# Minibinder variants against acyl carrier protein

Target, acyl carrier protein: MSGENTFEKVKSIVVEQLGVDEKEVKLDAAFIDDLGADSLDIVELIMAFEEEFNIEIPDDVAEKIKTVQDTVDYIEKEKKRKLTMRTRGKPGGFPSGILNGGKNGEAARTKNR

Starting binder: GYVDVEDEFEFGGRRYRFRARVEYEDEEEYGERYYRLRFDIELELNGRPVPAPHYNRPFRLRVRDDESEEEFYRRAQRYVYLLLILYLAFNQ

Computed backbone of the complex, before any changes:
Amino acid sequence: MSGENTFEKVKSIVVEQLGVDEKEVKLDAAFIDDLGADSLDIVELIMAFEEEFNIEIPDDVAEKIKTVQDTVDYIEKEKKRKLTMRTRGKPGGFPSGILNGGKNGEAARTKNR
Amino acid sequence: GYVDVEDEFEFGGRRYRFRARVEYEDEEEYGERYYRLRFDIELELNGRPVPAPHYNRPFRLRVRDDESEEEFYRRAQRYVYLLLILYLAFNQ
Repeated sequence: MSGENTFEKVKSIVVEQLGVDEKEVKLDAAFIDDLGADSLDIVELIMAFEEEFNIEIPDDVAEKIKTVQDTVDYIEKEKKRKLTMRTRGKPGGFPSGILNGGKNGEAARTKNR
Repeated sequence: GYVDVEDEFEFGGRRYRFRARVEYEDEEEYGERYYRLRFDIELELNGRPVPAPHYNRPFRLRVRDDESEEEFYRRAQRYVYLLLILYLAFNQ
């Protein structure tokens, strides 16, 4: 089952970011209720998952993520989608452009260093 | 430095608007470079101010080589958005 590698990576990130015992990171564990995360922790976790797996987690998915299982399920779904896109359609023109997970902000074009 | 971000979003069938200043400073610790972030967030519901999260502790974000201004803007905007979505979800 390809989900095992994903779970181990997710578990590693959760242990590192939240400082919890590895044994506590079960698939049904809730980040807040079981693992002691607060809202800032969840933001940091989501950003770490996106970097590790080279994905963008859509806003509607992010707000519904409550457990480790939710995270693993989304990542596995996204891996399958990418595989399907690669094996379907004609060679070339891969639709892999900018991923629209969020909105472009309005013209805050202020460039400050 | 800083970047100003804003957007509108829906949560729980309600329409919110945010404006935020994301202040950052380059820091180096043990040869690693970080942004030290601070957030100054204003949130509105139907044009009226409502409480927004407030964080006083340092928030670190690793500096990425080759990050464009647009990429950094998106990272800052996404941070604020996720903070607000999850804040609203958790404080209901």

All structures and outcomes here are computational predictions, and none has been measured.

## Y2E/Q77K

Y2E/Q77K is predicted to be neutral, so the starting design remains the baseline. Neither binder position, 2 on the first strand or 77 on the helix, holds a lasting target contact before or after. The binder shifts, separating its L83 from target L40 and its L86 from target I42 at no evident cost.

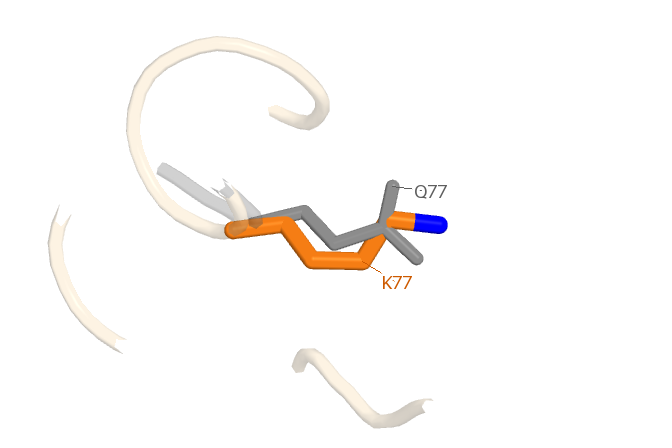
Q77K is shown with the old side chain gray and the new one orange; target residues, blue in other close-ups, are too distant to appear. These views use one predicted model apiece and draw its polar contacts as dashes; the discussion ignores those that don't recur across predictions.

## F90R

F90R strengthens predicted binding and becomes the baseline. On the binder helix, F90 rests against target I32, S39 and I42, whereas R90 hydrogen-bonds to S39. The binder also moves, and its R75 gains a salt bridge to target E51. The benefit could come from the polar contact at S39, the new placement, or both.

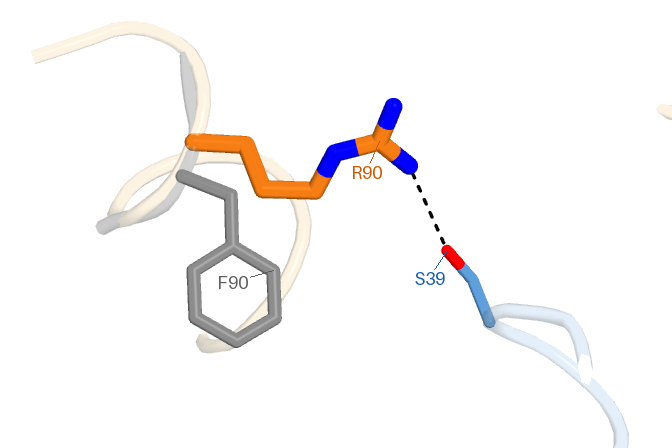
F90R is shown beside target S39.

## R78N/I85W

R78N/I85W is predicted to be strongly deleterious. In the baseline helix, R78 lies against target M47, pairs with E50 and hydrogen-bonds to the I57 backbone, while binder I85 touches target E63. The variant cannot be placed reliably. Asparagine lacks arginine's reach and charge, and tryptophan may crowd the interface, so either could be responsible.

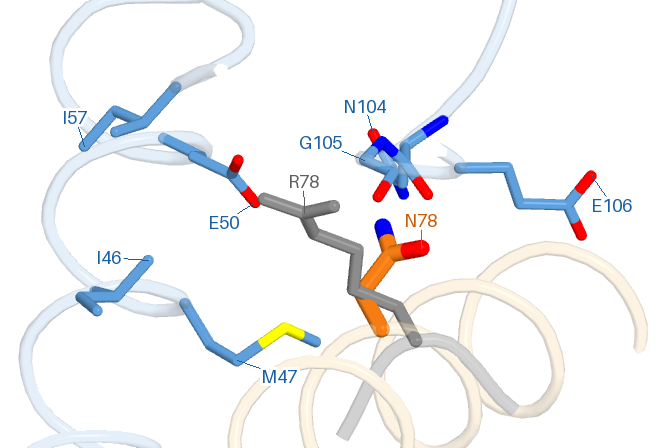
R78N is overlaid on the baseline pose near target M47, E50 and I57.

## R57A/Y79D

Predicted binding is much weaker with R57A/Y79D. Binder loop residue R57 normally forms salt bridges with target D38 and D41 and leans on L40, while Y79 on the binder helix covers target L40 and V43. No dependable complex emerges. Removing the positive charge and placing a carboxylate against a hydrophobic patch are both plausible causes.

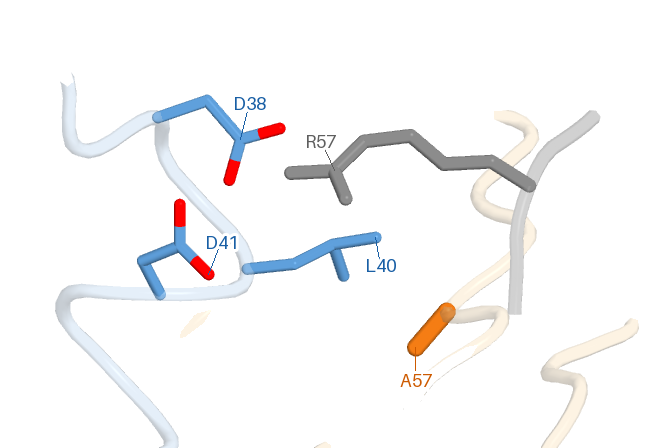
R57A is overlaid on the baseline pose near target D38, L40 and D41.

## R57H/L83F

R57H/L83F is predicted to be deleterious, and its binding geometry is uncertain. Histidine, shorter and mostly uncharged, probably cannot replace the salt bridges from binder R57 to target D38 and D41. On the binder helix, phenylalanine may also be too bulky where L83 meets target V43.

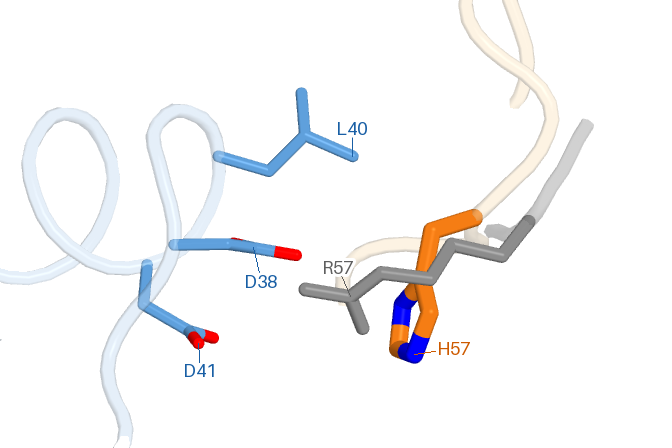
R57H is superimposed on the baseline pose with target D38, L40 and D41.

## E10D

E10D leaves predicted binding about the same. This first-strand binder residue keeps its charge and has no persistent target contact in either form, which fits the result even though the pose moves.

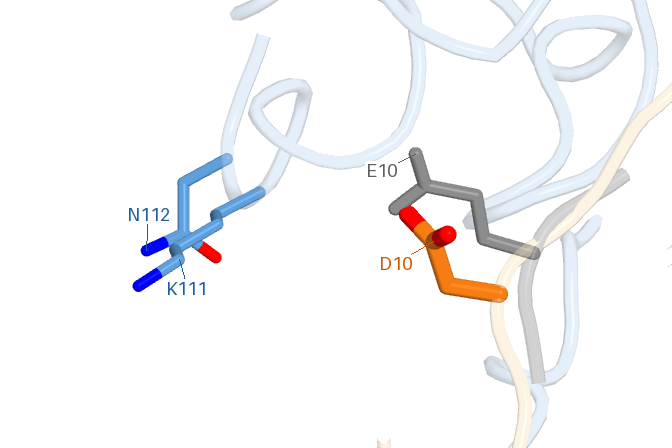
E10D is shown with target K111 and N112.

## R57Y/F59Y

R57Y/F59Y weakens predicted binding. Binder Y57 keeps none of arginine's contacts with target D38, L40 and D41. On the fourth strand, Y59 retains phenylalanine's packing against target L40 but loses that against E44. In the shifted complex, binder Y79 hydrogen-bonds to target E44, apparently without making up the loss. The mutations' separate effects are unresolved.

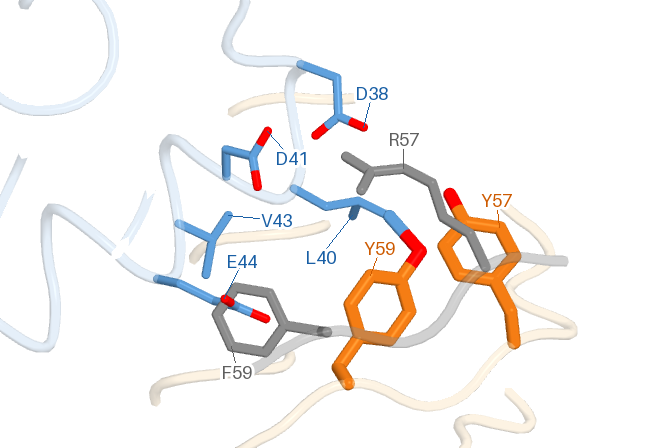
R57Y and F59Y are shown with target D38, L40, D41, V43 and E44.

## Q77R

Q77R is predicted to be neutral. Neither glutamine nor arginine engages the target consistently from this helix position. A backbone hydrogen bond appears between binder R60 and target E44, with no clear advantage.

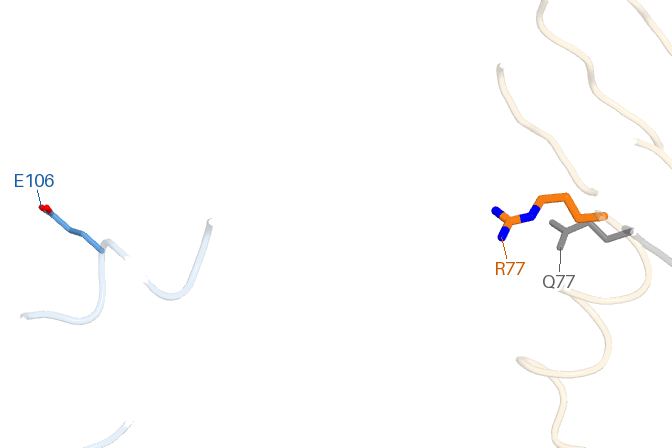
Q77R is shown near target E106.

## R57V/R64L

Predicted binding is weaker for R57V/R64L. Both binder loop arginines form salt bridges in the baseline, R57 with target D38 and D41, and R64 with target E51. The variant has no reliable placement. Hydrophobic side chains cannot pair with these acids, which may explain the decline, though neither mutation is isolated.

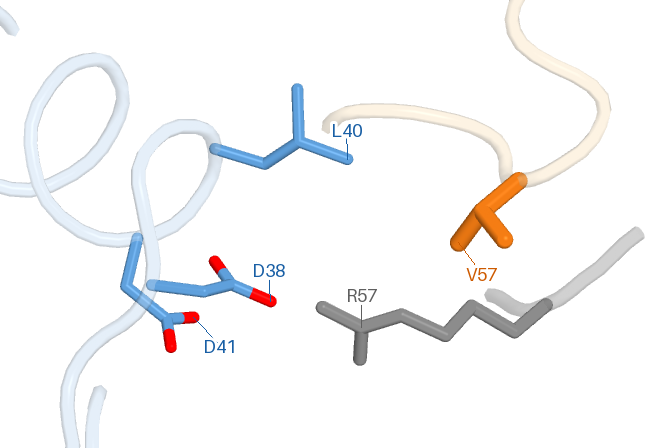
R57V is shown with target D38, L40 and D41.

## Y81M

Y81M makes little difference to predicted binding. Y81 on the binder helix packs against and hydrogen-bonds to target D59, which methionine only grazes. Binder I85 now reaches D59 and may compensate.

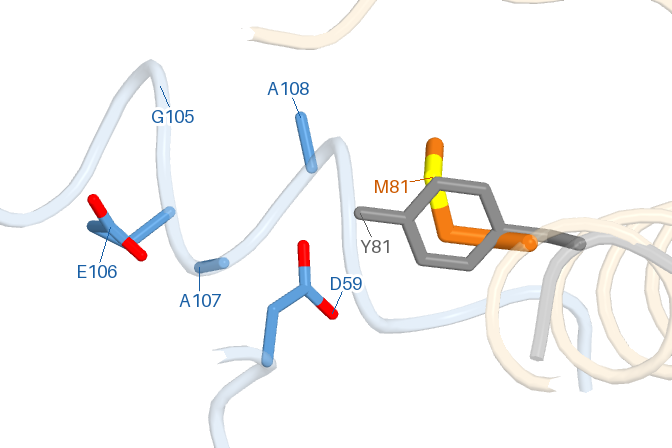
Y81M is shown with target D59 and G105 through A108.

## L82V

L82V is predicted to be deleterious. From the binder helix, L82 spans target V43, I46 and M47, while valine reaches only V43 in an altered pose. The shorter side chain probably leaves this hydrophobic face of the target helix less well covered.

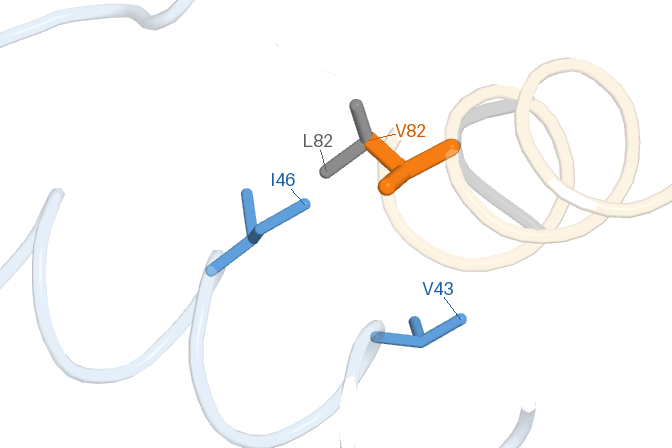
L82V is shown against target V43 and I46.

## E8D/R62S

The predicted effect of E8D/R62S is neutral. Binder position 8, on the first strand, has no stable target contact either way. On the fourth strand, R62 only brushes target E16, whereas S62 hydrogen-bonds to target E51. The binder shifts and its R75 loses the salt bridge to E51, so gain and loss may cancel.

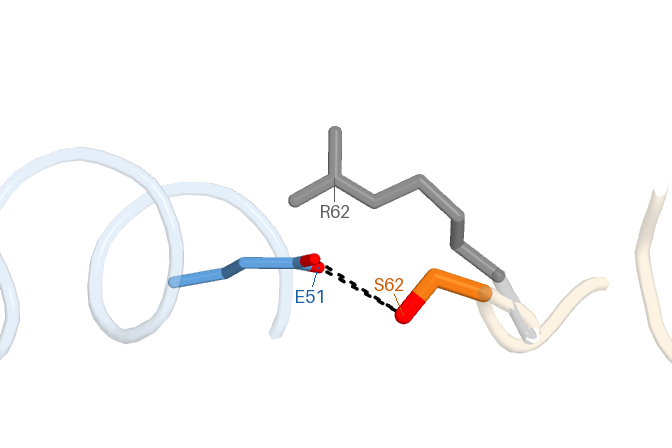
R62S is shown beside target E51.

## R78H/Y79K

R78H/Y79K gives weaker predicted binding, with no trustworthy arrangement of the complex. Histidine is unlikely to reproduce the contacts of binder R78 with target M47, E50 and I57. Lysine brings a charge to where binder Y79 meets hydrophobic target L40 and V43. Either helix mutation could account for the loss.

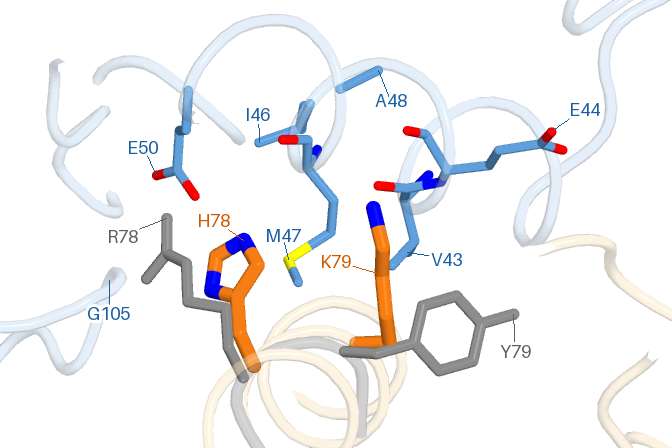
R78H and Y79K are overlaid on the baseline pose near target V43, E44, M47 and E50.

## Q77D

Q77D is predicted to be neutral, and the baseline still carries only F90R. Like lysine and arginine here, aspartate finds no steady partner. As the pose adjusts, binder F59 gains packing against target V43 and M47, and binder Y79 hydrogen-bonds to target E50. Perhaps offsetting this, binder R78 leaves target M47 and binder Y81 loses its hydrogen bond to target D59.

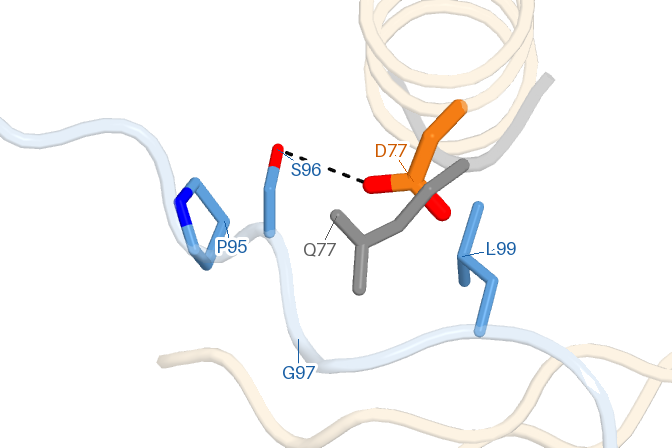
Q77D is shown with target P95, S96, G97 and L99.

## Y79I

Y79I is predicted to be strongly beneficial and joins F90R in the baseline. On the binder helix, tyrosine contacts target L40 and V43, whereas isoleucine sits against V43 and M47. A compact, wholly nonpolar side chain may fit this patch better and let the binder settle differently. In the new pose, binder F59 reaches target V43 and binder R60 makes a backbone hydrogen bond with target E44. Binder R75 gives up its salt bridge to target E51, and binder R78 its packing against target M47.

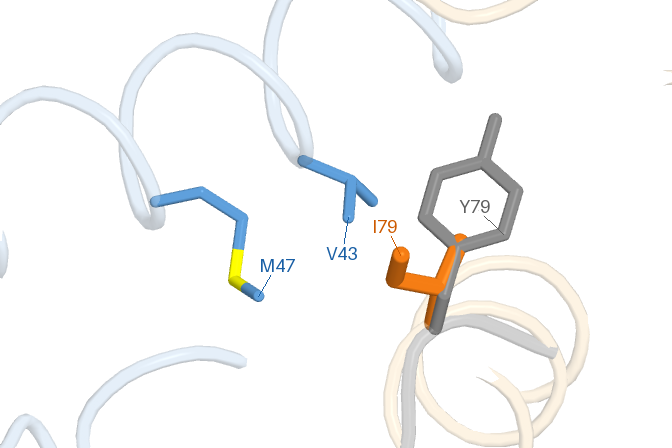
Y79I is shown against target V43 and M47.

## R57Y

R57Y alone makes predicted binding much weaker. In the current baseline, binder R57 forms salt bridges with target D38, D41 and E44 and touches L40. Tyrosine, in a shifted pose, still touches L40 and both packs against and hydrogen-bonds to D38. That these contacts fall so far short suggests the acidic cluster calls for a positive charge.

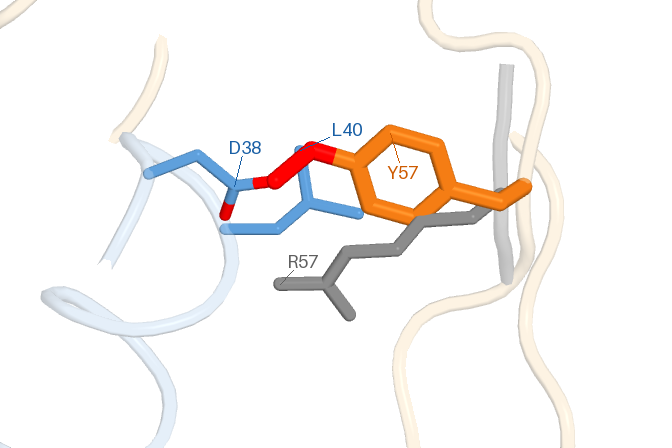
R57Y is shown with target D38 and L40.

## Y73F

Predicted binding is essentially unchanged by Y73F. Y73 on the binder helix has no lasting target contact, while F73 lies against target R109. The pose moves and binder Y24 meets target K111, but these additions near the target's C-terminus bring no evident gain.

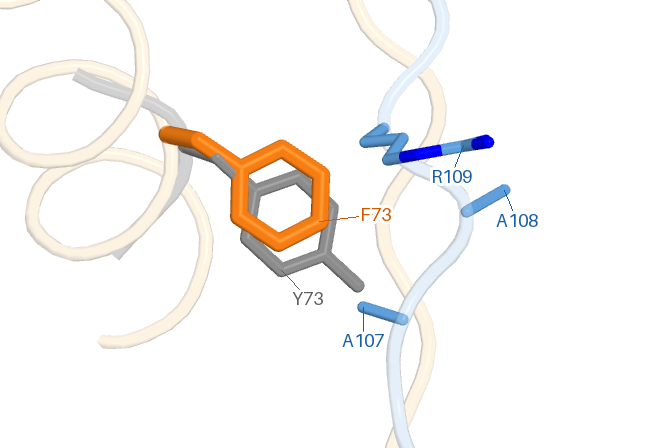
Y73F is shown with target A107, A108 and R109.

## D4F/Y81R

D4F/Y81R is predicted to be beneficial, and both mutations are kept. Binder position 4, on the first strand, makes no sustained target contact before or after. On the helix, R81 replaces tyrosine's packing against target D59 with a salt bridge. That charge pair is a plausible contributor, but the pose also shifts and neither mutation is tested alone.

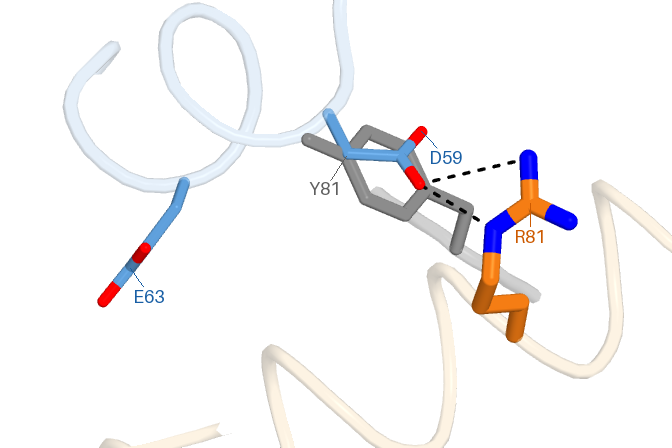
Y81R is shown with target D59 and E63.

## The resulting design

The best design overall is D4F/Y79I/Y81R/F90R, with a confidently modelled interface and much stronger predicted binding than the start.

Final binder: GYVFVEDEFEFGGRRYRFRARVEYEDEEEYGERYYRLRFDIELELNGRPVPAPHYNRPFRLRVRDDESEEEFYRRAQRIVRLLLILYLARNQ

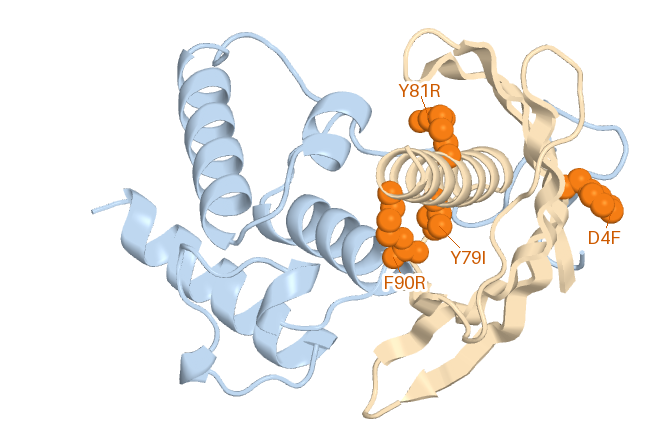
The final complex shows the target in pale blue, the binder in pale orange and the side chains that differ from the start as orange spheres.

## What the target wants from a binder

The predictions favor a hydrophobic center over target L40, I42, V43 and M47, supplied by binder F59, I79, L82, L83 and L86. Isoleucine is much preferred to tyrosine at 79, and leucine is preferred to the shorter valine at 82.

Around that center, they favor arginines facing the target's acids. The clearest case is binder R57 against target D38, D41 and E44. Binder R78 pairs with target E50 and D59, binder R81 with D59, and binder R64 with target E51, though support for these comes from paired mutations. Arginine also does better than phenylalanine at binder position 90, although it has no steady contact in the final complex.

The predictions argue against replacing binder R57 or shortening L82 and, less directly, against losing R78 or putting a charge at 79. Mutations at peripheral binder positions such as 10, 73 and 77 offer little.